Mutating a nanobody against an AlpA family transcriptional regulator

Our target is an AlpA family transcriptional regulator from Rhodobacterales: MVEKTEKYRTFAEVASRYHTSRSTIYRWLSDPVARFPRPFRIGHRCLWRSADLDAFDEGFHQQSEGSSK

Our starting binder is a nanobody, numbered sequentially rather than by an antibody scheme: EVQLVESGGGLVEAGGSLRLSCVASGLTSSIFVMAWFRQVPGQEREFVSHIRSFDGRTYYADSVKGRFTISRDNAKNAMYLQMNELKPDDTAVYYCAAITIPRRDLRNPDNYDFWGQGTQVTVSS

Structure prediction before any mutation:
């Protein structure tokens, strides 16, 4: 079954999630080392999958553990 | 665009406690992670702890785990390091650091763009 209820976040919601500005999110997208999730672009709008943001948050967290050396 | 000022260092007996503070100013809404590093003269800066701004998640170096607690007060744009059960090996200059861009290796001081001046902590035996 293809999931039909996947949640998406707007640019404004992403900026709010990280307590930061639109320009900061653009800086993260431009920096390949940040590995910030890429949005879908529909016209001039950017939408992120919530699951991709969740994975980014957890992946960032895990990089500080000793097993990631 | 971000300024960091540490305080709270000093001389303390082994087994004692000390609380460091770091106050951030400037474009503080752009801060992604704040961290504590420490340095003994002639050695490289050693990772102590970091805290992620948006959700408050914390990490500690193994040498301080269980003894040190990092925290943040969002209203004051301040970060703290509560240091308990201090040992002579904890003697160092402690630095506050911050970044505004996510990085995968947060234990590497070269990934931090903004630094405070440092505050001396001396633990006597």
């Amino acid at each position: 079954m293809v999931e039909k209820t996947e949640k998406y976040r707007t640019f404004a919601e992403v900026a709010s999630r990280y307590h930061t500005s639109r320009s900061t999110i653009y800086r993260w997208l431009s920096d390949p080392v940040a590995r910030f999730p890429r949005p879908f672009r529909i016209g001039h709008r950017c939408l992120w999958r919530s699951a991709d943001l969740d994975a980014f948050d957890e992946g960032f967290h895990q990089q500080s553990e000793g097993s990631s050396k | 665009e971000v300024q960091l000022v540490e305080s709270g260092g000093g001389l303390v007996e082994a087994g004692g406690s000390l609380r460091l503070s770091c106050v951030a100013s400037g474009l503080t809404s752009s801060i992604f992670v704040m961290a504590w590093f420490r340095q003994v003269p002639g050695q490289e800066r050693e990772f102590v702890s970091h805290i992620r701004s948006f959700d408050g998640r914390t990490y500690y170096a193994d040498s301080v785990k269980g003894r040190f607690t990092i925290s943040r007060d969002n209203a004051k744009n301040a970060m703290y390091l509560q240091m308990n059960e201090l040992k002579p090996d904890d003697t160092a200059v402690y630095y506050c650091a911050a970044i505004t861009i996510p990085r995968r290796d947060l234990r590497n001081p070269d990934n931090y763009d903004f630094w405070g001046q440092g505050t001396q902590v001396t633990v006597s035996s």

The site includes target residues Tyr18, Trp28, Phe56 and Asp57 in helices, and Thr20, Asp31, Phe60 and His61 in loops. Every structure and outcome here is computed, not measured in the lab. Each trial mutates the baseline, our best binder so far.

1. We begin in CDR2 with Phe54→Asn and Tyr59→Phe. Phe54 rests against target Tyr18 and Asp57, while Tyr59 hydrogen-bonds to target His61 and touches Ser64. Introduced together, they are a large setback for predicted binding. No reliable pose emerges. Losing the ring at 54 may be responsible, but the two effects cannot be separated.

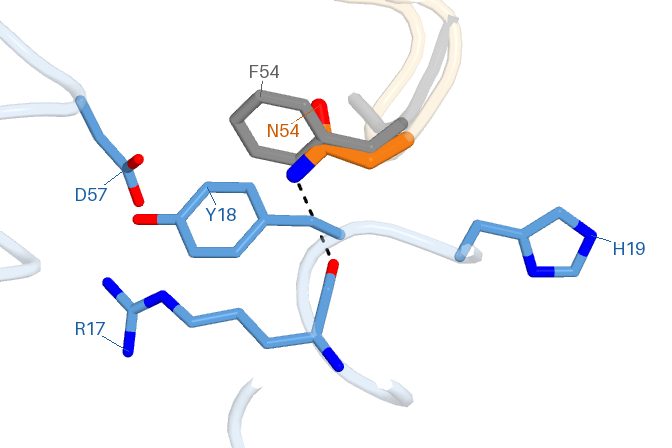
Phe54→Asn beside target Tyr18 and Asp57, with the old side chain gray, the new one orange and target residues blue. Dashes in these pictures mark polar contacts in a single prediction; a bond that most other predictions lack is treated as absent in the text.

2. Next come Arg57→Lys and Tyr59→Asp. Both original residues contact target His61, and Arg57 forms a salt bridge with target Glu58. Carrying this pair, the binder is predicted to bind worse than the baseline. Lys57 only grazes those partners, and Asp59 finds none. The missing bridge could explain it, as could adding a carboxylate near acidic target residues.

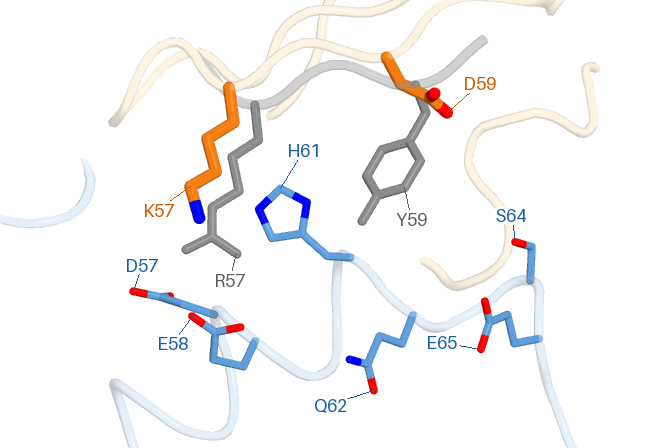
Arg57→Lys and Tyr59→Asp near target Glu58, His61 and Ser64.

3. Tyr59→Leu, on its own, replaces the ring touching target His61 and Ser64. Swapped into the baseline, it hardly alters predicted binding. Leucine just brushes His61, and binder His50 loses its hydrogen bond to Ser64, so these contacts appear dispensable.

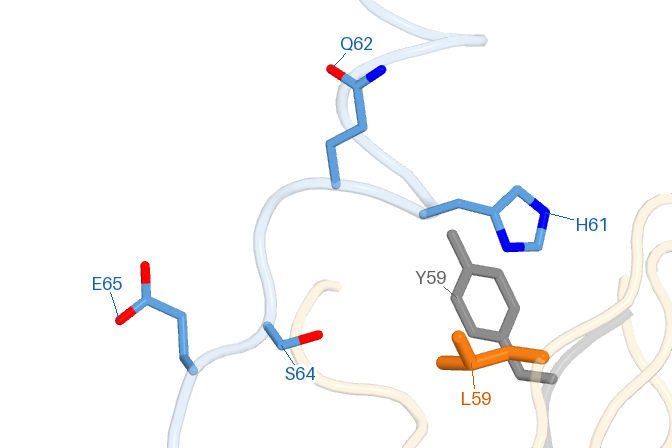
Tyr59→Leu beside target His61 and Ser64.

4. In CDR3, Arg107→Thr replaces a side chain that skims the target's tail, from Gln63 onward. This is a neutral change for predicted binding. Threonine makes no lasting contact, suggesting that the arginine's glancing ones contribute little.

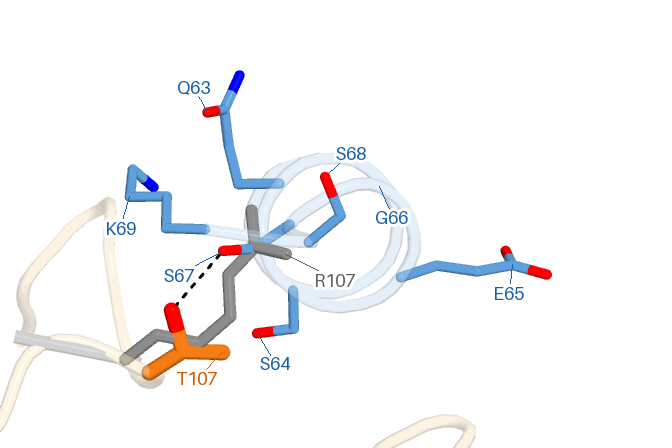
Arg107→Thr near target Gln63 through Lys69.

5. Now we pair Tyr59→Arg, beside target His61 and Ser64, with Leu106→Phe, where the CDR3 leucine leans on target Phe60. Carrying both, the binder is expected to bind like the baseline. Arg59 grazes target Phe60 and Glu65, Phe106 makes no stable contact, and binder Ile101 picks up target Ala34. Neither original side chain seems essential.

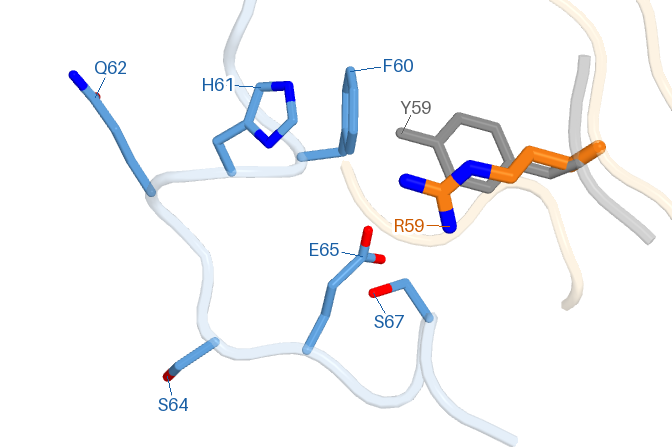
Tyr59→Arg near target Phe60, His61 and Glu65.

6. Arg52→Tyr changes a CDR2 residue that hydrogen-bonds to the backbone of target Asp57 and lies against Phe60. The swap leaves predicted binding about level. Tyrosine bonds to the backbone of target Phe60 instead, and packs against that residue and His61. One backbone hydrogen bond apparently substitutes for another.

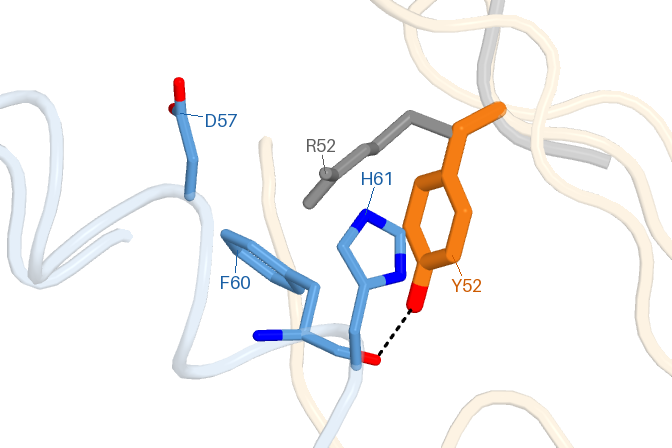
Arg52→Tyr among target Asp57, Phe60 and His61.

7. Arg57→Gly and Arg103→Lys alter two salt-bridging residues, one paired with target Glu58 and the other, in CDR3, with target Asp31. Together they are a setback for predicted binding. Gly57 loses contact, and Lys103 touches target Val33 without bridging to Asp31. Either missing charge pair could account for the decline.

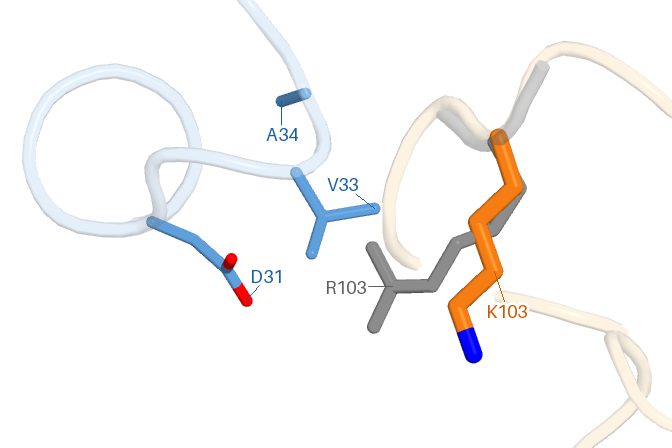
Arg103→Lys near target Asp31, Val33 and Ala34.

8. With Phe54→Ile and Arg57→Asn, we replace the ring on target Tyr18 and Asp57 and the charge facing target Glu58. Carrying these, the binder is predicted to bind far worse, with no credible pose. Both pairs that remove Phe54 fare this badly, which implicates its ring without isolating it.

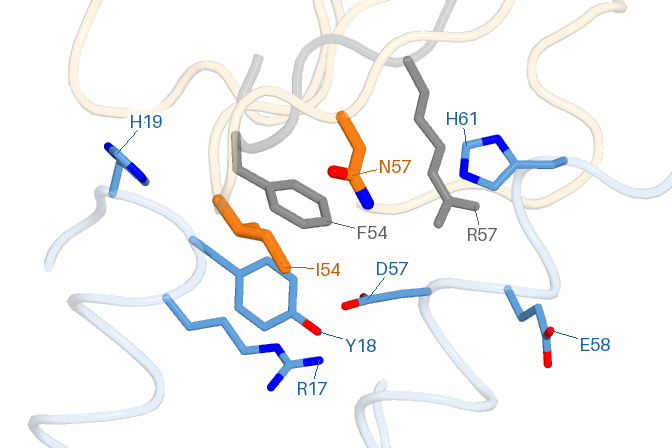
Phe54→Ile and Arg57→Asn near target Tyr18, Asp57, Glu58 and His61.

9. Ser53→Thr adds a methyl group to a CDR2 residue with no regular target contact. Swapped in, it boosts predicted binding, and we carry it forward in a new baseline. Threonine makes no lasting contact either, and the bond from binder His50 to target Ser64 disappears. The contacts do not explain the gain, though the branched side chain might steady the loop.

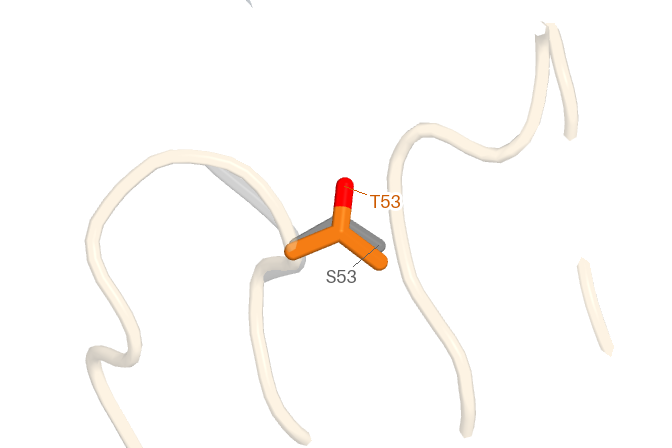
Ser53→Thr, with no target residue close enough to draw.

10. In CDR1, Phe32→Val replaces a ring nestled against target Trp28, Phe56 and Phe60. This single mutation is a major setback for predicted binding. It yields no trustworthy pose, probably because valine is too small to fill the space among those aromatic rings.

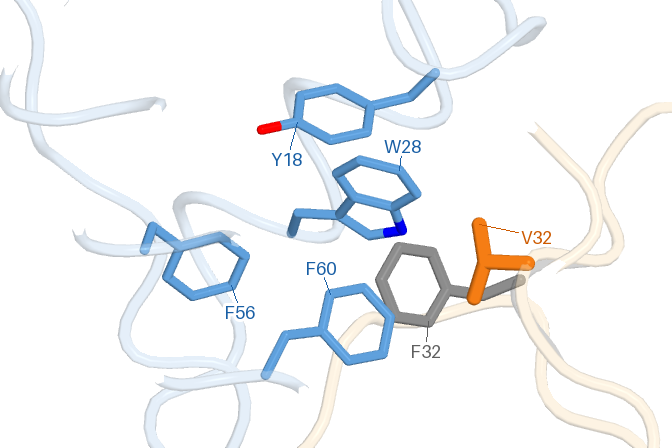
Phe32→Val amid target Tyr18, Trp28, Phe56 and Phe60.

11. Arg52→His revisits the arginine that now packs against target Asp57 and bonds to its backbone. Carrying histidine, the binder is expected to bind worse than the baseline. His52 touches target Phe60 but makes no backbone hydrogen bond, and binder Arg57 loses its bridge to target Glu58. Histidine may lack the reach that arginine and tyrosine share.

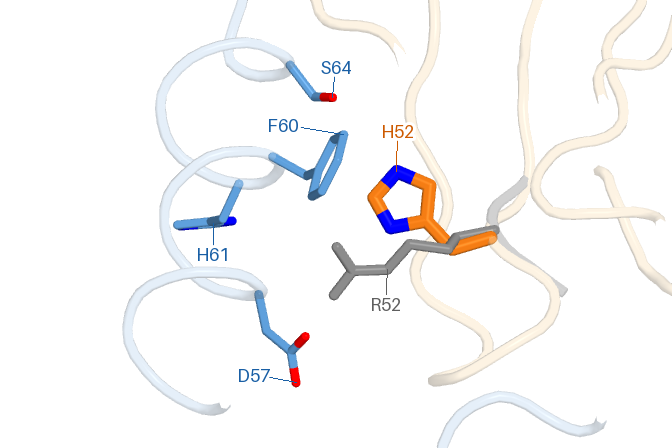
Arg52→His near target Asp57, Phe60 and His61.

12. Ser29→Asp changes a CDR1 residue linked to target Thr20 by a backbone hydrogen bond, and Ile99→Met changes a CDR3 residue without stable target contact. Swapped in together, they boost predicted binding, and both join the baseline. Asp29 keeps the bond, Met99 gains no partner, and the pose shifts. The binder may sit more favorably, but we cannot credit either mutation alone.

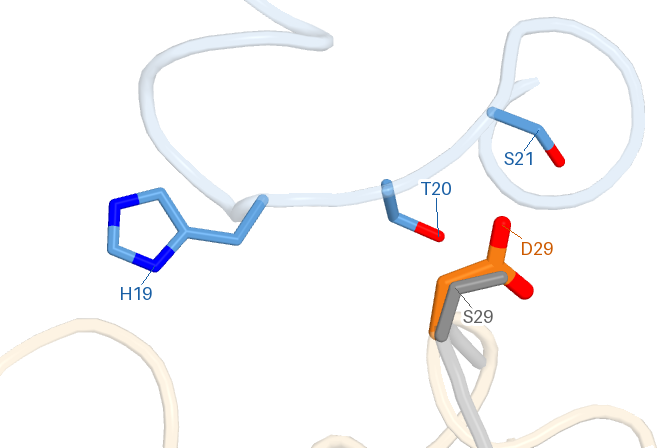
Ser29→Asp beside target His19, Thr20 and Ser21.

13. We then try Tyr59→Ser and Ile101→Trp. Tyr59 now rests on target Gln63, and Ile101, in CDR3, on target Asp31. The pair is a setback for predicted binding. Ser59 loses touch, while Trp101 reaches target Arg27 as well as Asp31. The pose moves, and binder Pro102 slips off target Phe60. Since position 59 has tolerated other changes, tryptophan's bulk is the likelier, though unproven, cause.

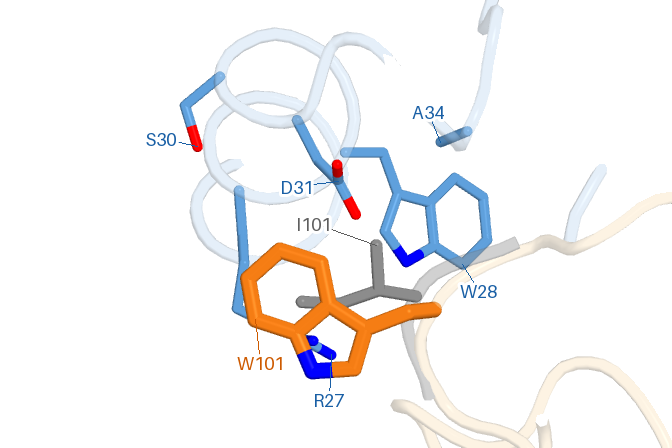
Ile101→Trp near target Arg27, Trp28 and Asp31.

14. Asp29→Gly and Pro102→Gly strip two side chains. Asp29 has the backbone bond to target Thr20, and Pro102, in CDR3, sits among target Trp28, Ala34, Phe56 and Phe60. Carrying both glycines, the binder is predicted to bind much worse. No convincing pose is found, perhaps because the loops loosen and the proline's packing disappears.

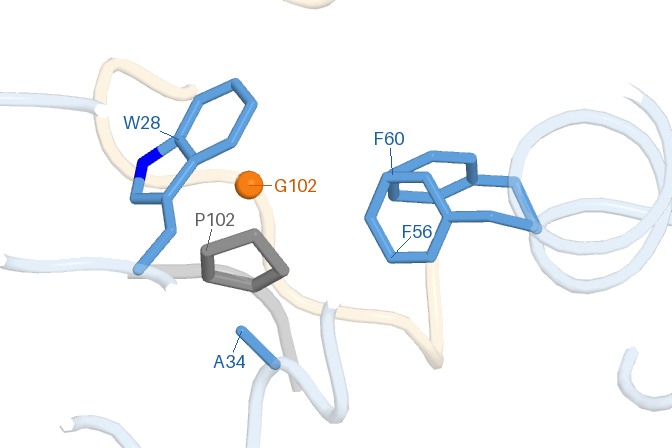
Pro102→Gly among target Trp28, Ala34, Phe56 and Phe60.

15. Pro102→Ala changes only the proline in that hydrophobic cluster. Swapped into the baseline, it severely impairs predicted binding. Alanine still touches target Trp28 and Phe56 but loses Ala34 and Phe60, and the pose shifts. Proline's ring likely both fills the space and holds CDR3 in shape, which neither alanine nor glycine does well.

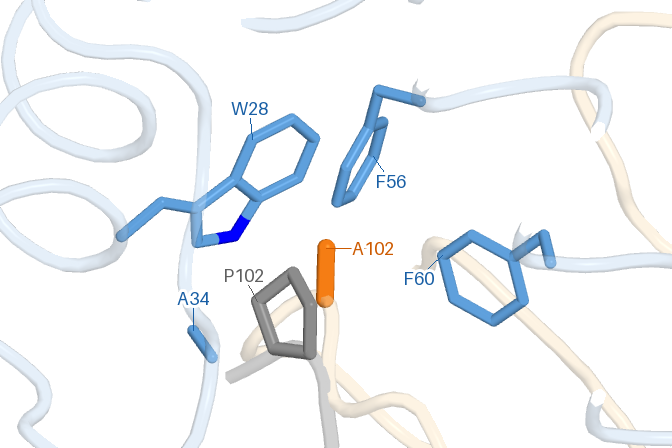
Pro102→Ala against target Trp28, Ala34, Phe56 and Phe60.

16. Asp29→Val and Phe32→Trp alter the residue bonded to target Thr20 and the ring now touching target Tyr18, Trp28, Phe56 and Phe60. The combination is a setback for predicted binding. Trp32 keeps those aromatic partners, but the pose shifts, and Val29 gives up Thr20, only brushing target Arg27. Crowding at 32 or the change at 29 could be responsible.

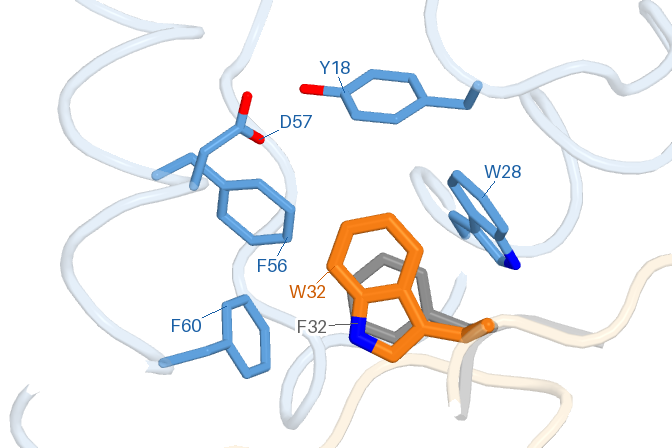
Phe32→Trp amid target Tyr18, Trp28, Phe56 and Phe60.

The best design overall comes from trial 12 and carries Ser29→Asp, Ser53→Thr and Ile99→Met: EVQLVESGGGLVEAGGSLRLSCVASGLTDSIFVMAWFRQVPGQEREFVSHIRTFDGRTYYADSVKGRFTISRDNAKNAMYLQMNELKPDDTAVYYCAAMTIPRRDLRNPDNYDFWGQGTQVTVSS

Its predicted binding is far better than the starting binder's, although confidence in the modelled interface is only moderate.

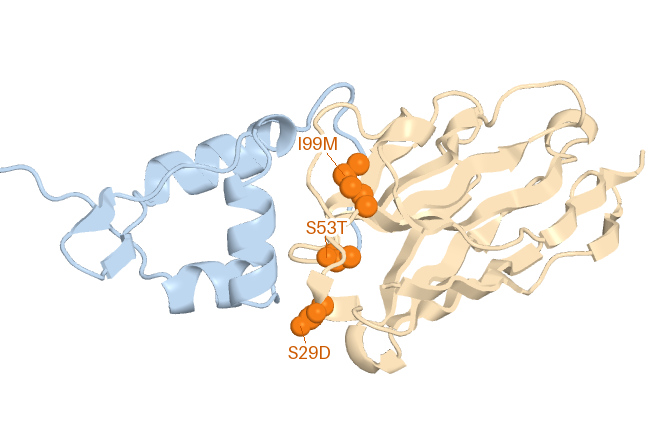
The final complex, with the target pale blue, the binder pale orange and the mutated side chains as orange spheres.

So what does this target want? Above all, the predictions favor close hydrophobic packing against its Trp28, Phe56 and Phe60, supplied by the binder's Phe32 and Pro102. Shrinking either is very costly. On evidence from paired mutations, they also favor binder Phe54 against target Tyr18, and arginines at binder positions 57 and 103 facing target Glu58 and Asp31.

Binder position 52 seems to need a long hydrogen-bond donor that reaches the target's backbone, while 59, 106 and 107 tolerate some change. The predictions favor keeping Thr53 and the Asp29 and Met99 pair, although none adds a direct contact. They argue against histidine at 52 and, more tentatively, against lysine in place of the bridging arginines or tryptophan at 32 or 101.